The starting design was an antibody Fv that sat across several strands and loops of a VCBS repeat-containing protein from Nocardia, touching it with both the heavy chain (HC) and the light chain (LC).

Target sequence: MVDPKELPAGPSAETVVAVGGWSARYARVLAIAGNGQHAFALVDTNGDGVEVDIDELFRDHDGRWLPGMSSGAGGSLVPAGHDAVCSVGYGEDWDGLRYAYGRGDRPGPGQVRVGGQRIAVTVEESGWWVWVRP

Starting design: VH: QVQLQQSDAELVKPGASVKISCKASGYTFTDYSIHWAKQKPEQGLEWIGYIVTIYGTAKYNEKFKGKATLTADKSSSTAYMQLNSLTSEDSAVYFCKRSVPDHWGQGTTLTVSS VL: DIQMTQSPASLSVSVGETVTITCRASENIGKFLAWYQQKQGKSPQLLVYAASILMDGVPSRFSGSGSGTQYSLKINSLQSEDFGSYYCQHYYNKTITFGGGTRLEIK

Numbering is sequential along each chain, and binder residues carry the prefix HC or LC. Target W94 lay against HC H35, HC Y50 and LC I96, while HC S33 and HC S99 hydrogen-bonded to target D95. LC F32 and LC Y92 rested on target W22 and S70, and the backbones of LC N93 and LC K94 paired with that of target S70.

All structures and outcomes here are computed predictions, untested by experiment. Each round made one replacement in the best design so far, called the parent.

Round 1 tried HC Y55N, and my guess from the prediction is that it greatly weakened binding. The tyrosine, in CDR-H2, had rested on target G96 and hydrogen-bonded to target R133. With asparagine, the binder could not be placed reliably. Asparagine can also form hydrogen bonds, but it may have been too short to reach this part of the surface.

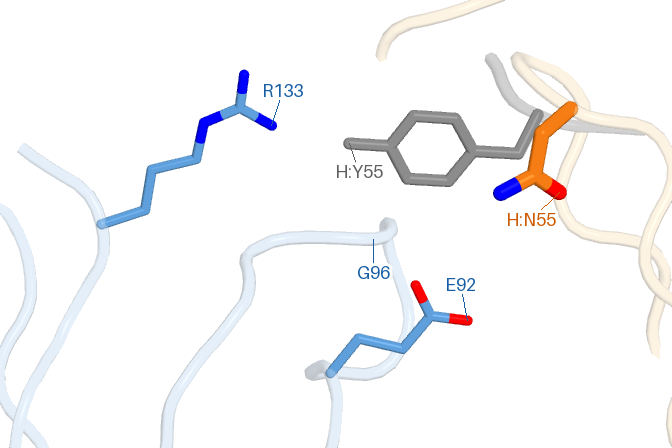
HC Y55N is overlaid on the parent's pose, with the old side chain in gray, the new one in orange, and target E92, G96 and R133 in blue. Throughout, dashed lines are the polar contacts of just the one model drawn; the text goes by what most predictions agree on, which may be fewer bonds.

Given HC T57N in round 2, predicted binding dropped steeply. This CDR-H2 threonine had only grazed target E92, yet the variant had no dependable pose. So slight a contact does not explain the loss, though the branched threonine may have helped support the local backbone.

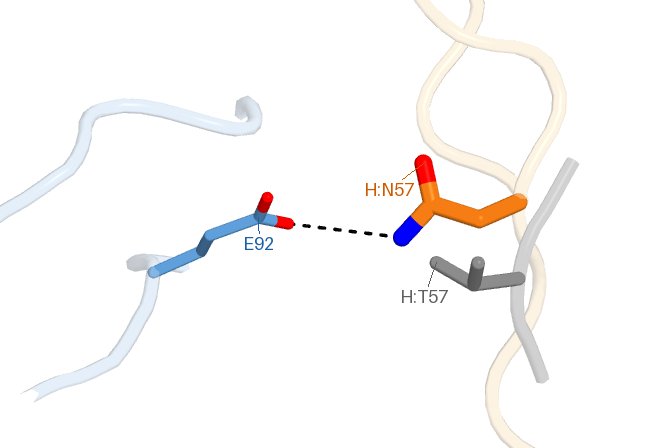
HC T57N is shown beside target E92.

Relative to the parent, LC Y92W in round 3 seemed to strongly disfavor the modelled complex. The CDR-L3 tyrosine had fitted against target W22, D53 and S70, with a hydrogen bond to that aspartate. No trustworthy arrangement emerged for the variant. Tryptophan is aromatic too, but it is bulkier and lacks the hydroxyl, and either difference could have spoiled the fit.

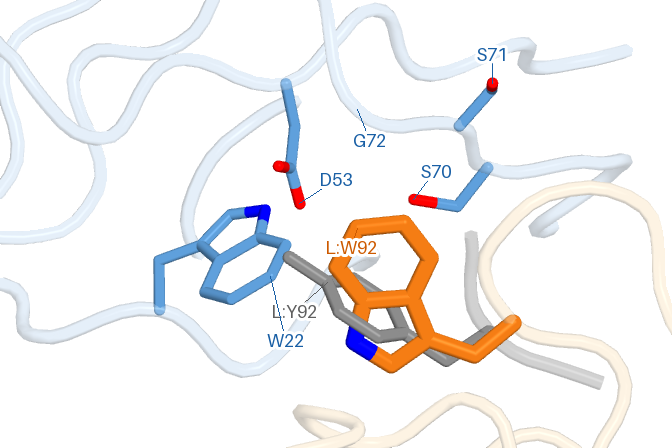
LC Y92W is shown with target W22, D53, S70, S71 and G72.

Carrying HC D31N in round 4, the Fv was predicted to bind more strongly than the parent. This CDR-H1 position only brushed target D95 before and after, while HC Y55 gained a hydrogen bond to the backbone of target G96. Asparagine keeps roughly the shape of aspartate without its charge, so it may have eased repulsion from an acidic stretch of the target. This variant became the parent.

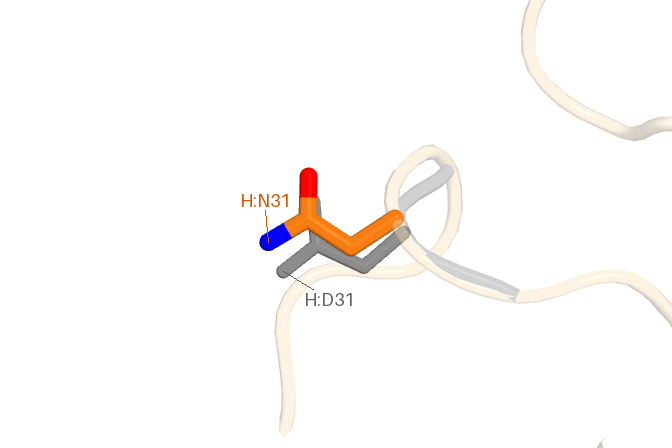
HC D31N is shown with no target residue near enough to be drawn.

For predicted binding, HC V100Y in round 5 was beneficial. The valine in CDR-H3 had made no lasting contact, whereas the tyrosine lay against target F58. The longer aromatic side chain plausibly bridged a gap and buried hydrophobic surface that valine could not reach. It was carried forward alongside HC D31N.

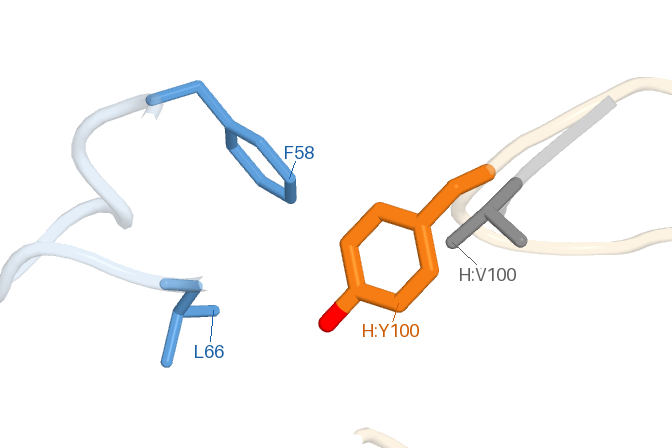
HC V100Y is shown with target F58 and L66.

With HC Y32N present in round 6, the binder's hold was expected to loosen sharply. Both residues at this CDR-H1 position merely skimmed target D95, but contacts shifted elsewhere. LC F32 left target G20, M69 and S70 and picked up target D55, while HC Y100 and LC Y91 met target M69. This suggests that the tyrosine helped set how the whole Fv sat, despite touching little itself. The parent was kept.

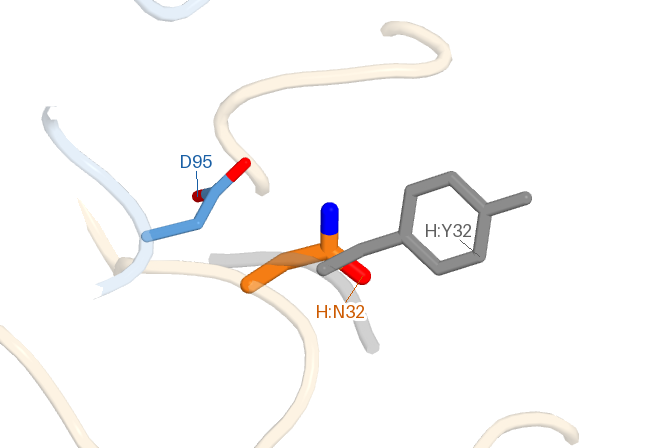
HC Y32N is shown beside target D95.

Round 7 tried HC V52N, and my reading of the prediction is that it weakened binding severely. The CDR-H2 valine had been in glancing contact with target E92, W94, D95 and G96, and the variant found no convincing placement. A polar amide may have been costly to tuck so close to this loop without a suitable hydrogen-bond partner.

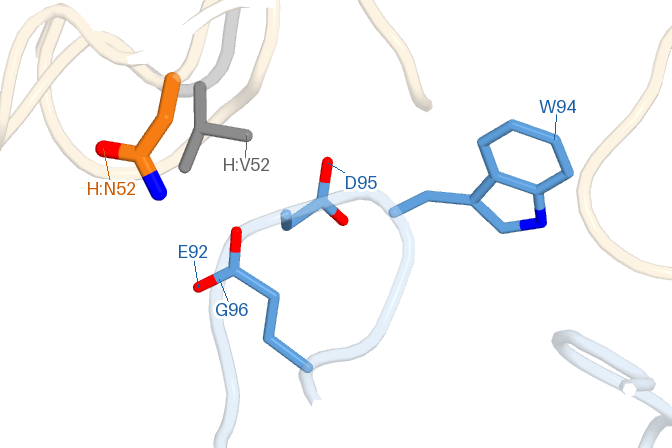
HC V52N is overlaid on the parent's pose, with target E92, W94, D95 and G96.

Computed binding, given LC F32L in round 8, fell a long way. The CDR-L1 phenylalanine had lain against target G20, W22, P67, M69 and S70, spanning segments far apart in sequence. The leucine variant's pose was too uncertain to interpret. Since leucine is also hydrophobic, the site probably depended on the breadth and flatness of the ring.

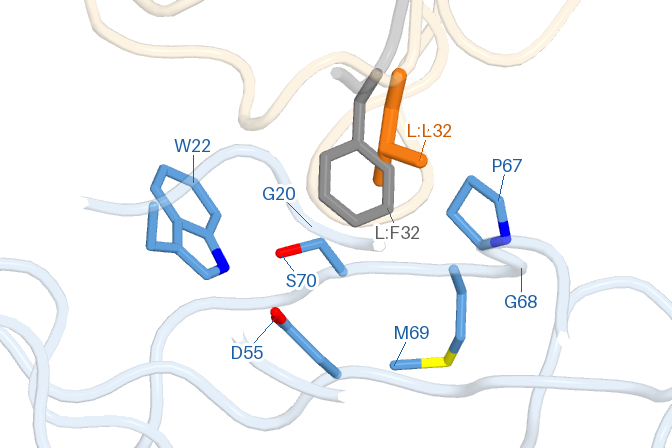
LC F32L is overlaid on the parent's pose, among target residues including G20, W22, P67, M69 and S70.

Compared with the parent, LC Y91F in round 9 appeared to favor complex formation in the prediction. Either ring at this CDR-L3 position lightly touched target P67, G68 and W94. Elsewhere, HC Y55 recovered the hydrogen bond to target R133 seen in the starting design. Removing the hydroxyl may have spared a polar group an awkward environment, but the local contacts do not settle the cause. The parent became HC D31N + HC V100Y + LC Y91F.

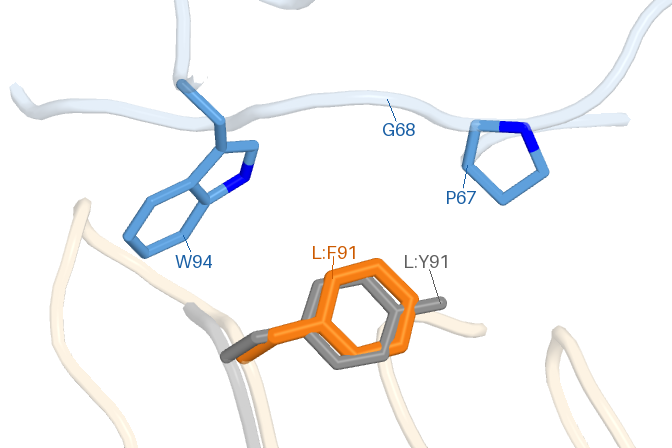
LC Y91F is shown with target P67, G68 and W94.

Carrying HC Y55K in round 10, the Fv was probably no different from the parent in predicted affinity. The tyrosine had leaned on target G96 and R98 and hydrogen-bonded to target R133. Lysine instead lay along target E92 and formed a salt bridge with it, while coming close to the positive charge of target R98. Gains and losses seem to have cancelled. Unlike the short asparagine tried in an earlier parent, lysine perhaps had the reach to find another partner. The tyrosine stayed.

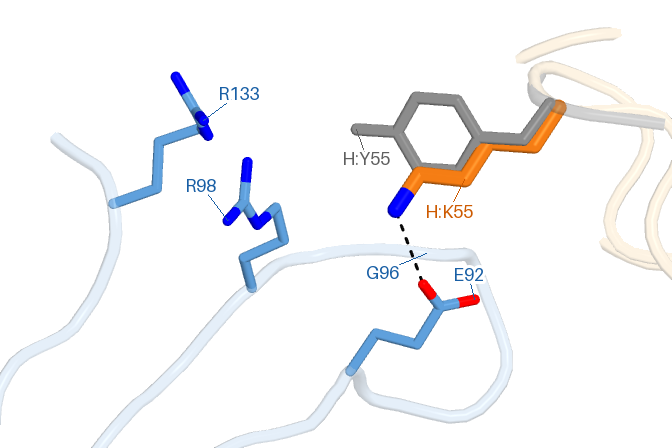
HC Y55K is shown with target E92, G96, R98 and R133.

For modelled binding, LC A50L in round 11 was very harmful. The CDR-L2 alanine had sat on target P67, and leucine reached target L66 as well. However, LC N28 lost touch with target W22, and LC K31 lost both its packing and its backbone hydrogen bond with target G20. The extra bulk likely propped CDR-L1 away from the surface, so that a local gain cost more than it returned.

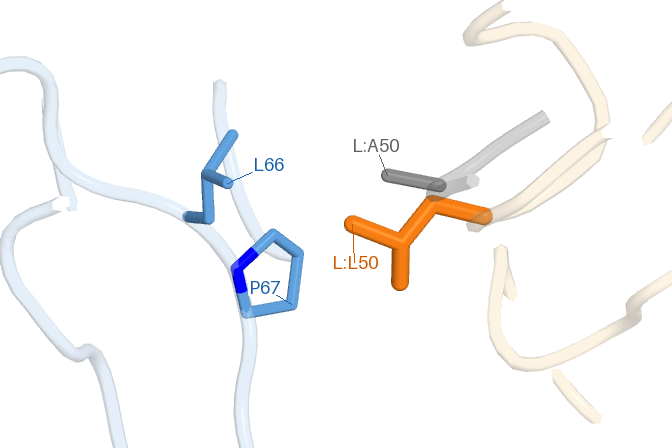
LC A50L is shown with target L66 and P67.

With LC I53E in place in round 12, the binder's grip was expected to hold about steady. The CDR-L2 isoleucine had rested against target R64. Glutamate kept that contact and added a salt bridge, and HC Y100 gained packing and a hydrogen bond with target D60. Polar groups must give up some bound water to pair, which may be why these additions brought no clear benefit. The replacement was not kept.

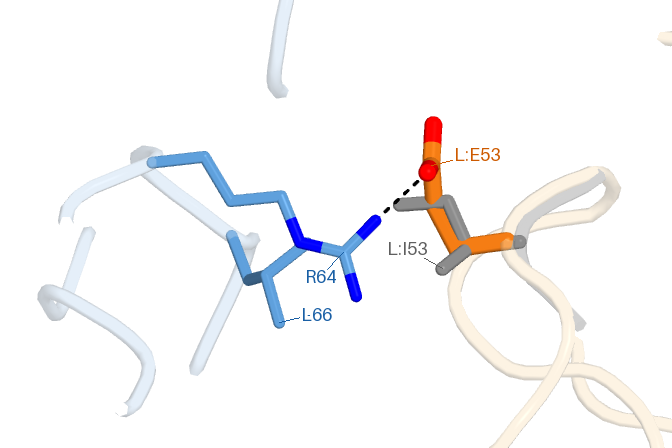
LC I53E is shown with target R64 and L66.

Round 13 tried LC N93H, and my guess from the computed result is that it left binding essentially unchanged. Both residues at this CDR-L3 position made the backbone hydrogen bond with target S70. Histidine traded asparagine's bond to the backbone of target G72 for one to target D53, and settled against target S70 and S71. The preserved backbone pairing may have mattered more than the choice between these side chains. The parent kept its asparagine.

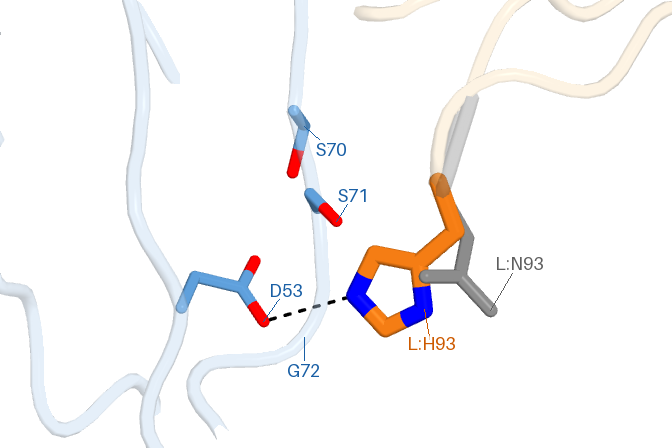
LC N93H is shown with target D53, S70, S71 and G72.

Given LC T95H in round 14, predicted binding stayed about level. Threonine and histidine alike only grazed target W94 from CDR-L3. The position apparently had room for a ring but little for it to engage, and the parent was retained.

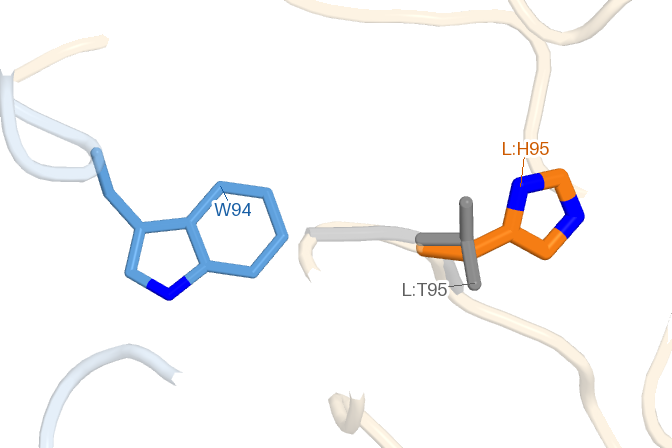
LC T95H is shown beside target W94.

Relative to the parent, LC I29V in round 15 seemed to leave modelled complex formation unaffected. Both CDR-L1 residues made only marginal contact with target W22. Valine is one carbon smaller but similarly branched and hydrophobic, so it probably served the loop in much the same way. It was not carried forward.

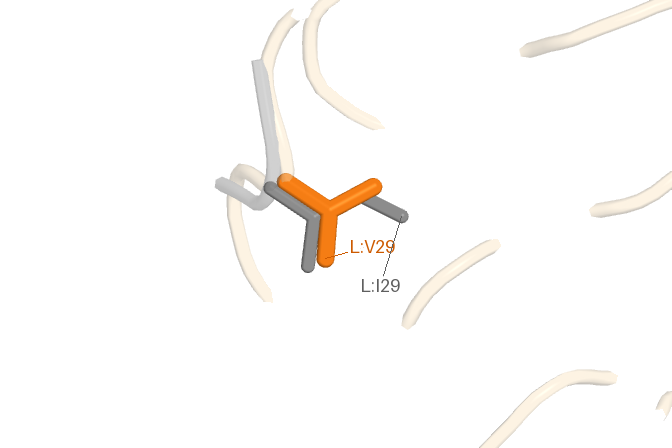
LC I29V is shown with no target residue close enough to appear.

The best design overall was HC D31N + HC V100Y + LC Y91F. It was predicted to bind far better than the starting design, and its interface was modelled with confidence.

Final design: VH: QVQLQQSDAELVKPGASVKISCKASGYTFTNYSIHWAKQKPEQGLEWIGYIVTIYGTAKYNEKFKGKATLTADKSSSTAYMQLNSLTSEDSAVYFCKRSYPDHWGQGTTLTVSS VL: DIQMTQSPASLSVSVGETVTITCRASENIGKFLAWYQQKQGKSPQLLVYAASILMDGVPSRFSGSGSGTQYSLKINSLQSEDFGSYYCQHFYNKTITFGGGTRLEIK

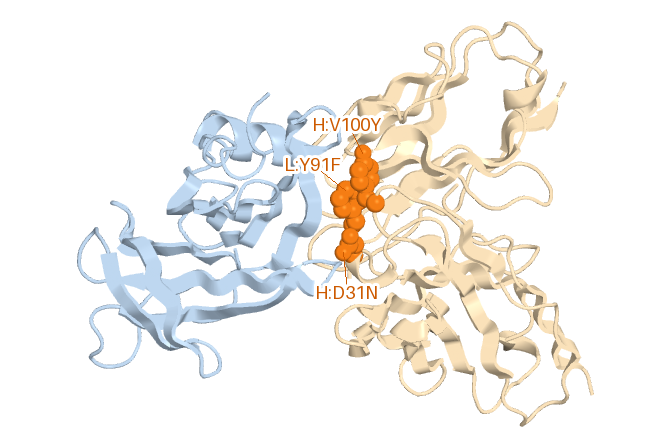
The whole final complex is shown with the target in pale blue, the binder in pale orange, and the side chains of HC D31N + HC V100Y + LC Y91F as orange spheres.

Taken together, the predictions favored a binder that held two main patches. At the target W94 and D95 loop, HC H35, HC Y50, LC K94 and LC I96 surrounded the tryptophan, while the small polar HC S33 and HC S99 bonded to the aspartate, although none of these was varied. Across target W22 and P67 to S70, the preference was for phenylalanine at LC 32, tyrosine at LC 92 and a small residue at LC 50, with backbone hydrogen bonds from LC K31 to target G20 and from LC N93 and LC K94 to target S70. Around these patches, the predictions favored an aromatic ring at HC 100 reaching target F58 and L66, neutral asparagine over aspartate at HC 31, phenylalanine over tyrosine at LC 91, and a long side chain, tyrosine or lysine, at HC 55.

New salt bridges gave no clear predicted gain, and LC 29, 53, 93 and 95 each tolerated the one alternative tried. The changes to avoid, by these predictions, were extra bulk at LC 50 or LC 92, loss of the ring at LC 32, and asparagine at HC 32, 52, 55 or 57, even where the original residue hardly met the target.